# Designing a minibinder for glutathione transferase

The target is glutathione transferase from Sphaerobolus stellatus.

Target sequence: MPPQATLFSNTGVPNPAKIAIFLEELNIEYEVIQRSLRKGGPDGAQSAQFLELNPMGRVPVIIDHTNNDFSVWESAAILIYLAERFSPDGKYSGKTLEERAVISQWLLFDVSQLTPNLCEIYWYKRRHPVKDLDPSINEHYETEVYDLWSMLEHRLEKQDWMALDRMTIVG

Starting binder: HKEDHPRILKFLADFVKGAAEYFRSDDDPEAAAEGIEILAEHVEITFEILEKYSGDNPKFKELRDKLMKYLRN

The two are predicted to dock like this:
Amino acid sequence: MPPQATLFSNTGVPNPAKIAIFLEELNIEYEVIQRSLRKGGPDGAQSAQFLELNPMGRVPVIIDHTNNDFSVWESAAILIYLAERFSPDGKYSGKTLEERAVISQWLLFDVSQLTPNLCEIYWYKRRHPVKDLDPSINEHYETEVYDLWSMLEHRLEKQDWMALDRMTIVG
Amino acid sequence: HKEDHPRILKFLADFVKGAAEYFRSDDDPEAAAEGIEILAEHVEITFEILEKYSGDNPKFKELRDKLMKYLRN
Repeated sequence: MPPQATLFSNTGVPNPAKIAIFLEELNIEYEVIQRSLRKGGPDGAQSAQFLELNPMGRVPVIIDHTNNDFSVWESAAILIYLAERFSPDGKYSGKTLEERAVISQWLLFDVSQLTPNLCEIYWYKRRHPVKDLDPSINEHYETEVYDLWSMLEHRLEKQDWMALDRMTIVG
Repeated sequence: HKEDHPRILKFLADFVKGAAEYFRSDDDPEAAAEGIEILAEHVEITFEILEKYSGDNPKFKELRDKLMKYLRN
């Protein structure tokens, strides 16, 4: 059965999981191809073939087979693309300039503020070669994330969805 | 009462369930298990932060244990 899309992913990486969850929401048939972030050679994310899809050599990347194999990288850009391509009435991506602007501000908040701080916490707790780091390093990132979560919690007390009055690519 | 962050916890639980289904769909059982373990690590870190900065809350322990049981089964 030919898939509508191909998702390039790596096991356990959260950003490709976000894309897979949205593909399921849209009822899109897709296949998954794994690309290791560390391997060289033809099956790795640093291979010449994969770098043509994403010059950063990272996942996720999507190929839309219903649109002449058009490819998109950056998880936020992928979400916008999928919403506009497969739900063009703006249900998930915004129906007006104003709705799109609100969605954009929260999407950019996630990729510029929330996710990078979470990634730093994970890296220092699990990946850093030195295990007895001064706790003030992690406390900086933890405090930032906690403050951001508290702000989000307060906003969701006032409305049911993050950006608009309904589910969107932001949630 | 301490802050219990019910709305962030709902988002977390929904994401964990979706991500787990995605990782478990891998035909390679070792890859699926690795994905689940990494997801479990992120869940633990999330609750470590919540407990540290909002204080002990029985609902945090209950949800964490429920999610870990879901992930490890």

Every structure and outcome here is computed, and none is measured in a laboratory.

## The faces of the binder's helices

Problem: How does A19L+F23T, in helix 1, compare with the starting binder?

Solution: It underperforms badly in silico and is dropped. Phe23 originally rests against target Gly12 and Ala17, while Ala19 only grazes the target. The candidate cannot be placed reliably, so contacts cannot single out either edit.

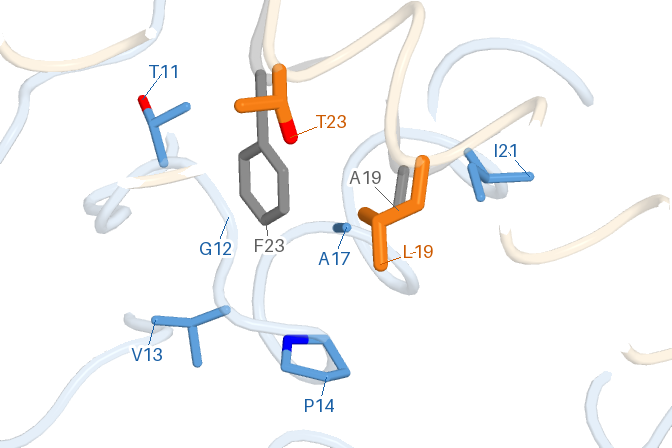
A19L+F23T near target Gly12, Ala17 and Ile21, with old side chains gray, new ones orange and target residues blue. In every panel, a dashed line is a polar contact in that particular model; the discussion ignores those that don't recur across predictions.

Problem: What does G18M+A31H, enlarging a residue on each helix, do?

Solution: Predicted binding is about the same, so the start stays. Met18 reaches target Ile21, and His31 meets target Thr11 and Gln34. However, binder Phe23 leaves target Gly12 and Ala17, perhaps offsetting the gains.

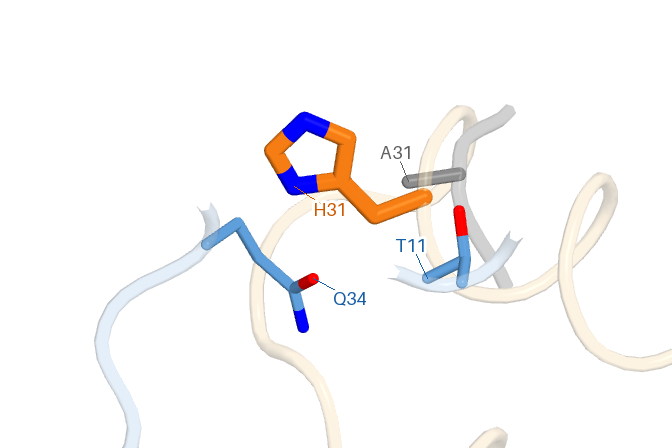
A31H beside target Thr11 and Gln34.

Problem: How does H42D+Y53H, in helix 2, fare?

Solution: Predicted binding is weaker, and neither edit is kept. Asp42 adds a salt bridge to target Arg126, but His53 lacks tyrosine's hydrogen bond to target Glu142. Either edit could be responsible.

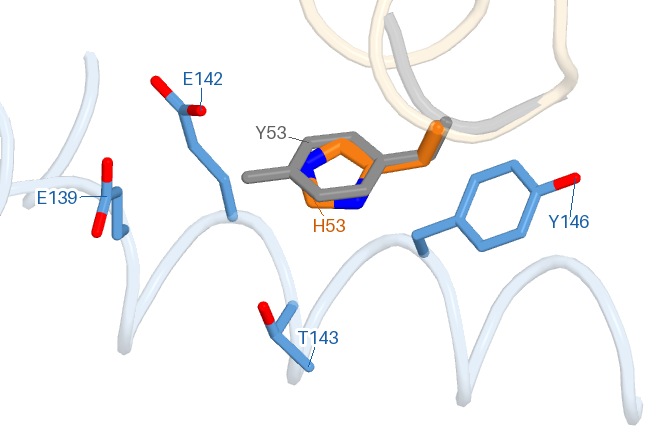
Y53H near target Glu142, Thr143 and Tyr146.

Problem: What follows from Y22F+I49T, one edit per helix?

Solution: The candidate underperforms in silico and is discarded. Phe22 keeps the ring's packing but cannot hydrogen-bond to target Ser9. Smaller, more polar Thr49 loses isoleucine's contact with target Ile121 and Tyr146.

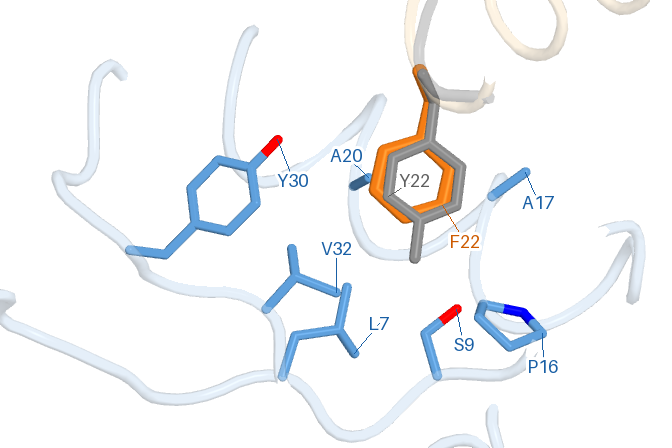
Y22F among target Leu7, Ser9, Ala17, Ala20 and Val32.

Problem: What about E3P+Y22F, which also changes the N-terminal loop?

Solution: It outperforms the start in silico and becomes the best design so far. Phe22 trades the hydrogen bond for packing against target Ser9 and Pro16, in a largely nonpolar pocket. Pro3 only brushes the target, though it may stiffen the loop. Neither edit is isolated, but I49T now looks the likelier cause of the previous setback.

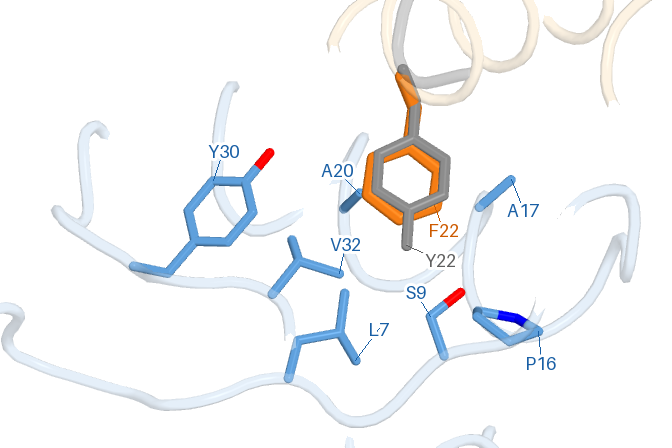
Y22F with target Leu7, Ser9, Pro16 and Val32.

Problem: How does helix 2 respond to I45M+K52S?

Solution: Weaker predicted binding rules this pair out. Met45 gains target Ile121 but gives up Lys125 and Arg126. Short, neutral Ser52 cannot replace lysine's salt bridges to target Glu139 and Glu142.

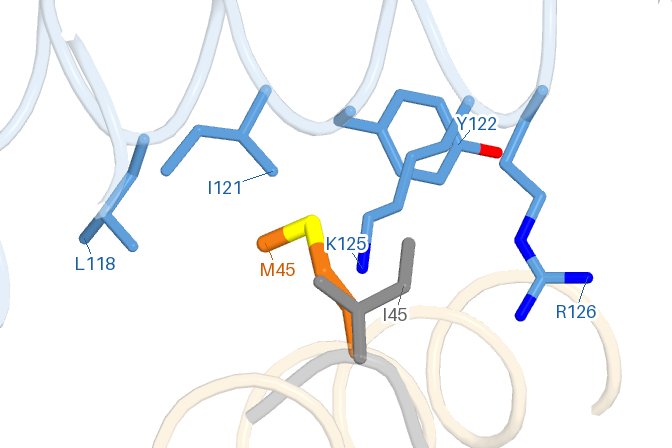
I45M near target Ile121, Tyr122, Lys125 and Arg126.

Problem: What happens when F15V+L50V puts valine on each helix?

Solution: Predicted binding is far weaker, and both edits go. Phe15 covers target Pro14, Ala17 and Ile21, whereas Val15 makes no lasting contact. Val50 retains target Trp149 but loses Tyr146. Valine may simply be too short.

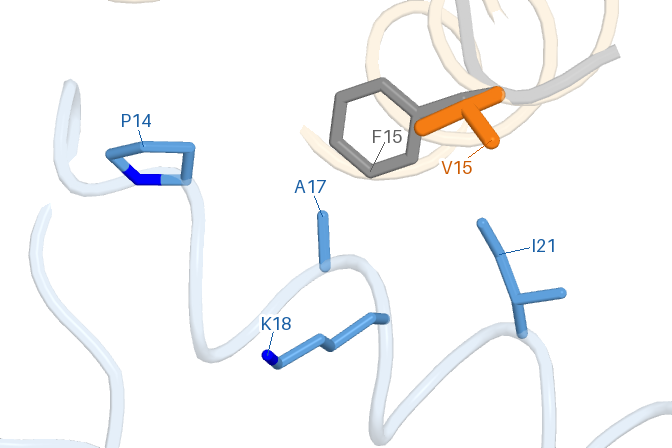
F15V facing target Pro14, Ala17, Lys18 and Ile21.

## Charged side chains at the interface

Problem: How does R7K+F23R, near opposite ends of helix 1, perform?

Solution: It underperforms in silico and is set aside. Lys7 lacks arginine's salt bridge to target Glu153 and hydrogen bond to the Leu156 backbone. Arg23 loses the ring's hold on target Gly12 and Ala17, and the binder shifts.

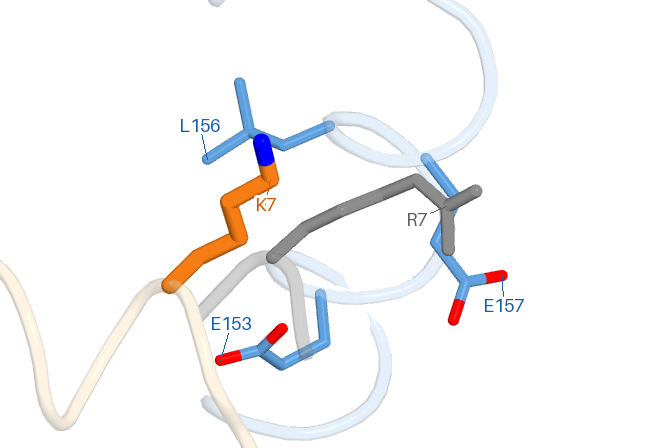
R7K beside target Glu153, Leu156 and Glu157.

Problem: What does A31L+E41R do in helix 2?

Solution: With much weaker predicted binding, it is rejected. Glu41 hydrogen-bonds to target Tyr122 near Arg126, which might repel an incoming arginine. That remains a guess, since Leu31 is also new and no dependable binding arrangement emerges.

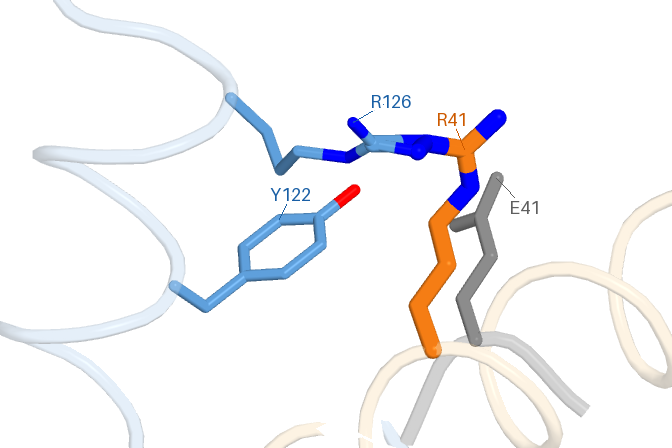
E41R near target Tyr122 and Arg126.

Problem: What does R7Q do alone, early in helix 1?

Solution: It performs about equally in silico, and Arg7 stays. Gln7 loses the salt bridge to target Glu153 but keeps the backbone hydrogen bond to it. The charge seems dispensable, which casts suspicion on F23R in the earlier pair.

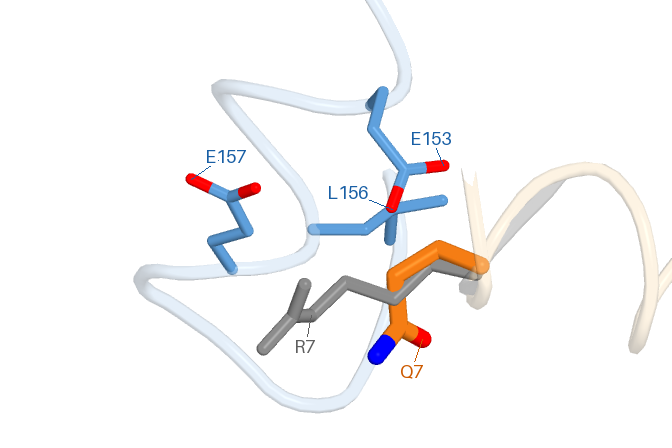
R7Q beside target Glu153, Leu156 and Glu157.

## The N-terminal loop and the helical surfaces

Problem: How does H5F, in the N-terminal loop, compare?

Solution: Predicted binding is stronger, making this the best design so far. Phe5 keeps histidine's contacts with target Tyr146 and Glu153 and adds Trp149 and Ser150. A larger, less polar ring plausibly suits this aromatic patch.

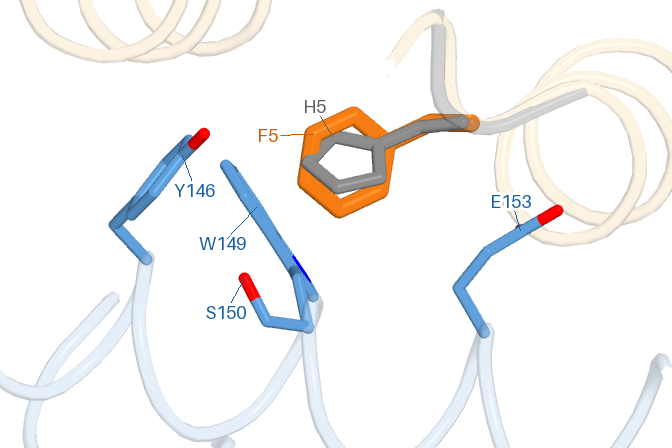
H5F near target Tyr146, Trp149, Ser150 and Glu153.

Problem: What comes of F5L+K52R, in the loop and helix 2?

Solution: The candidate underperforms sharply in silico and is dropped. Leu5 touches the same residues as phenylalanine, while Arg52 keeps the salt bridge to target Glu142 but loses Glu139. Ring shape or charge placement may matter, though the contacts hardly explain so large a fall.

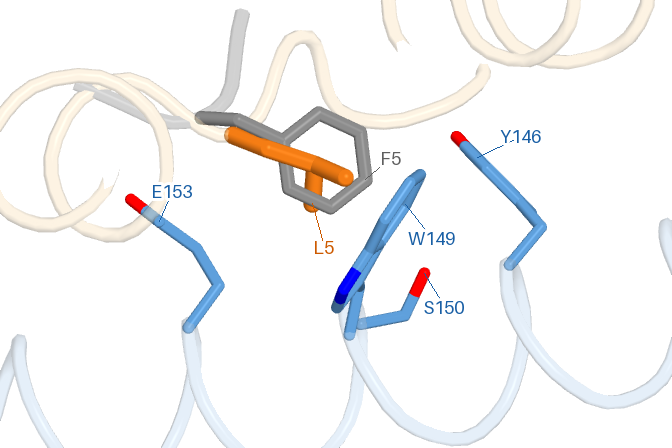
F5L near target Tyr146, Trp149, Ser150 and Glu153.

Problem: How does F22Y+A31G, returning tyrosine to helix 1 and placing glycine in helix 2, fare?

Solution: Predicted binding weakens, so Phe22 and Ala31 remain. Tyr22 regains the hydrogen bond to target Ser9 but loses Leu7 and Val32. Gly31, like alanine, scarcely meets the target, although it could loosen its helix.

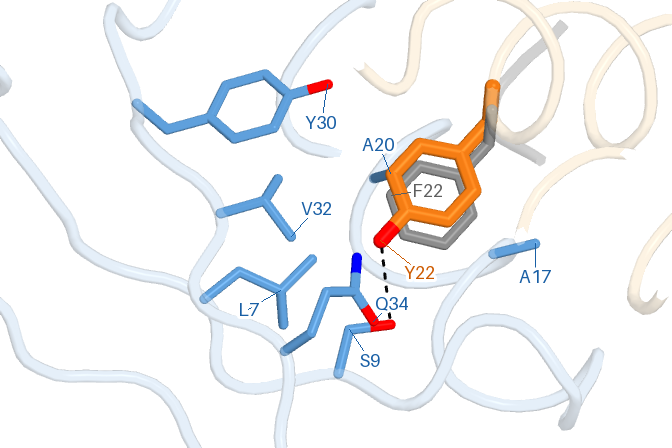
F22Y among target Leu7, Ser9, Ala20 and Val32.

Problem: What if L50R adds a charge late in helix 2?

Solution: Little changes in predicted binding, and Leu50 is retained. Arg50 gives up leucine's packing against target Trp149 without finding a stable partner. That contact may be minor, or new packing by binder Phe11 and Phe23 may compensate.

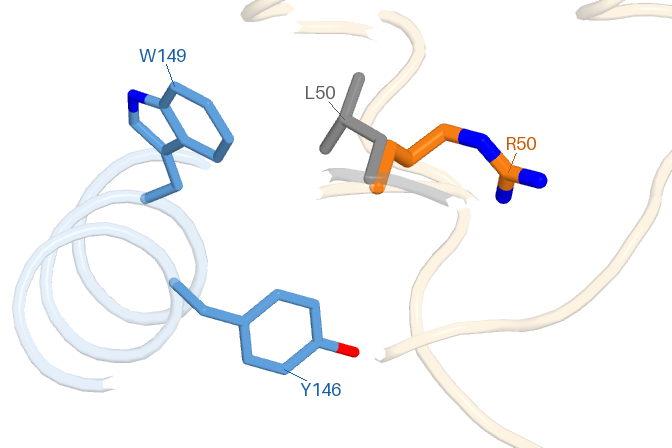
L50R near target Tyr146 and Trp149.

Problem: How does F15L+S54A, trimming a side chain on each helix, perform?

Solution: It underperforms in silico and is not kept. Leu15 holds target Lys18 but loses Pro14, Ala17 and Ile21, much as valine did. Ala54 also lacks serine's hydrogen bond to target Tyr146, so the cost may be shared.

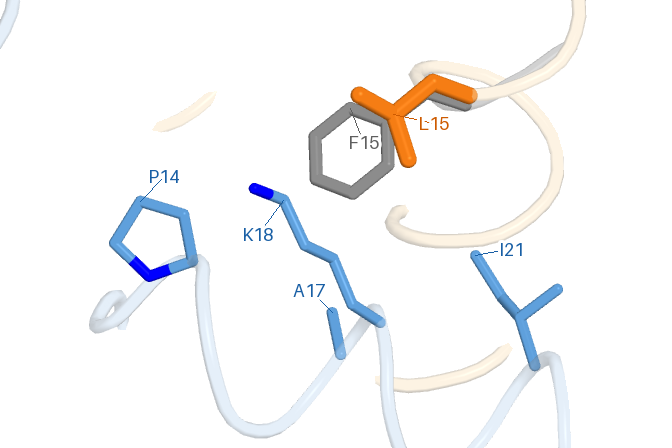
F15L facing target Pro14, Ala17, Lys18 and Ile21.

Problem: What does F5Y+P6F do where the loop enters helix 1?

Solution: This candidate outperforms the best design so far in silico and replaces it. Tyr5 leaves target Trp149 but hydrogen-bonds to Tyr146 and Ser150. Phe6 has the backbone NH that proline lacks, and both new residues make backbone hydrogen bonds to target Glu153. Either edit, or both, may contribute.

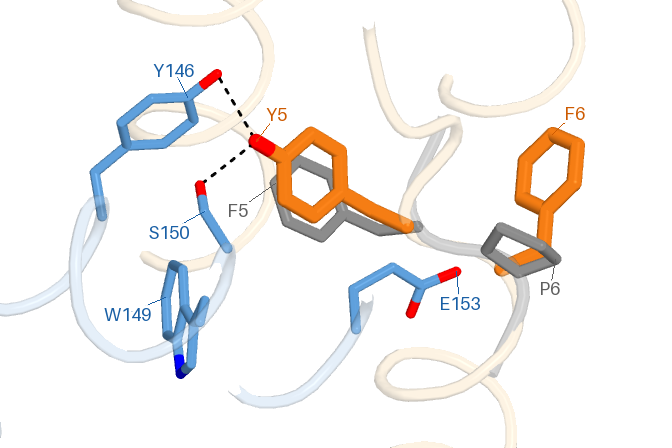
F5Y+P6F near target Tyr146, Trp149, Ser150 and Glu153.

Problem: What is the effect of F23K, late in helix 1?

Solution: Predicted binding is far weaker, and Phe23 stays. Its ring lies across target Thr11, Gly12, Val13 and Ala17, whereas lysine finds no persistent contact. This lone edit suggests that the patch favors a broad nonpolar face, consistent with the threonine and arginine candidates.

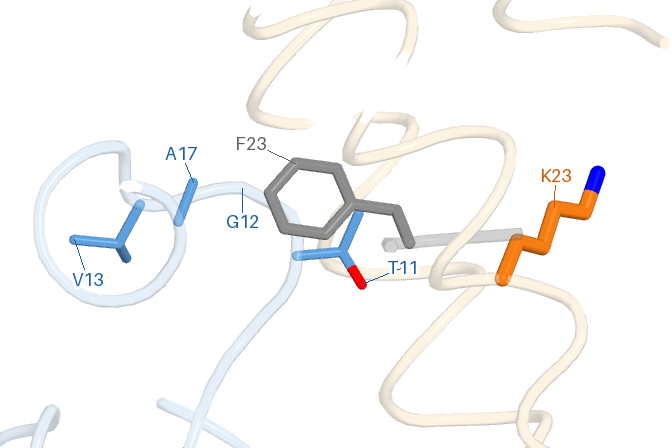
F23K beside target Thr11, Gly12, Val13 and Ala17.

## The whole interface

The best design overall carries E3P+H5Y+P6F+Y22F. It far outperforms the start in silico, and its interface is predicted with confidence.

Final binder: HKPDYFRILKFLADFVKGAAEFFRSDDDPEAAAEGIEILAEHVEITFEILEKYSGDNPKFKELRDKLMKYLRN

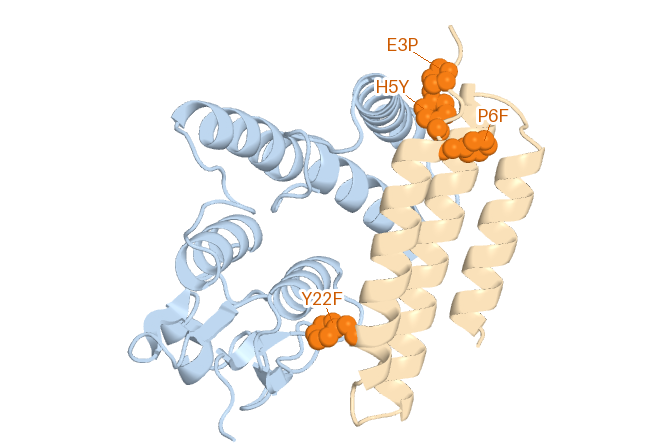
The final complex, with the target pale blue, the binder pale orange and side chains that differ from the start as orange spheres.

The predictions favor aromatic rings along binder helix 1: Phe15 against target Pro14 and Ile21, Phe22 between target Leu7 and Val32, and Phe23 over the target's Gly12 loop. Only Phe23 is supported by an isolated edit. In the binder's N-terminal loop, they favor phenylalanine or tyrosine at position 5 beside target Tyr146, ideally tyrosine paired with Phe6, with backbone hydrogen bonds to target Glu153.

On helix 2, paired edits suggest keeping Glu41 near target Tyr122 and Arg126, nonpolar Ile45 and Ile49 for packing, and Lys52 and Tyr53 against the target's acidic patch around Glu142. Binder position 7 tolerates glutamine, and position 50 tolerates arginine. The predictions argue against polar or charged residues at binder position 23 and, less directly, against shrinking 15 or 49, reversing the charge at 41, or replacing lysine at 52.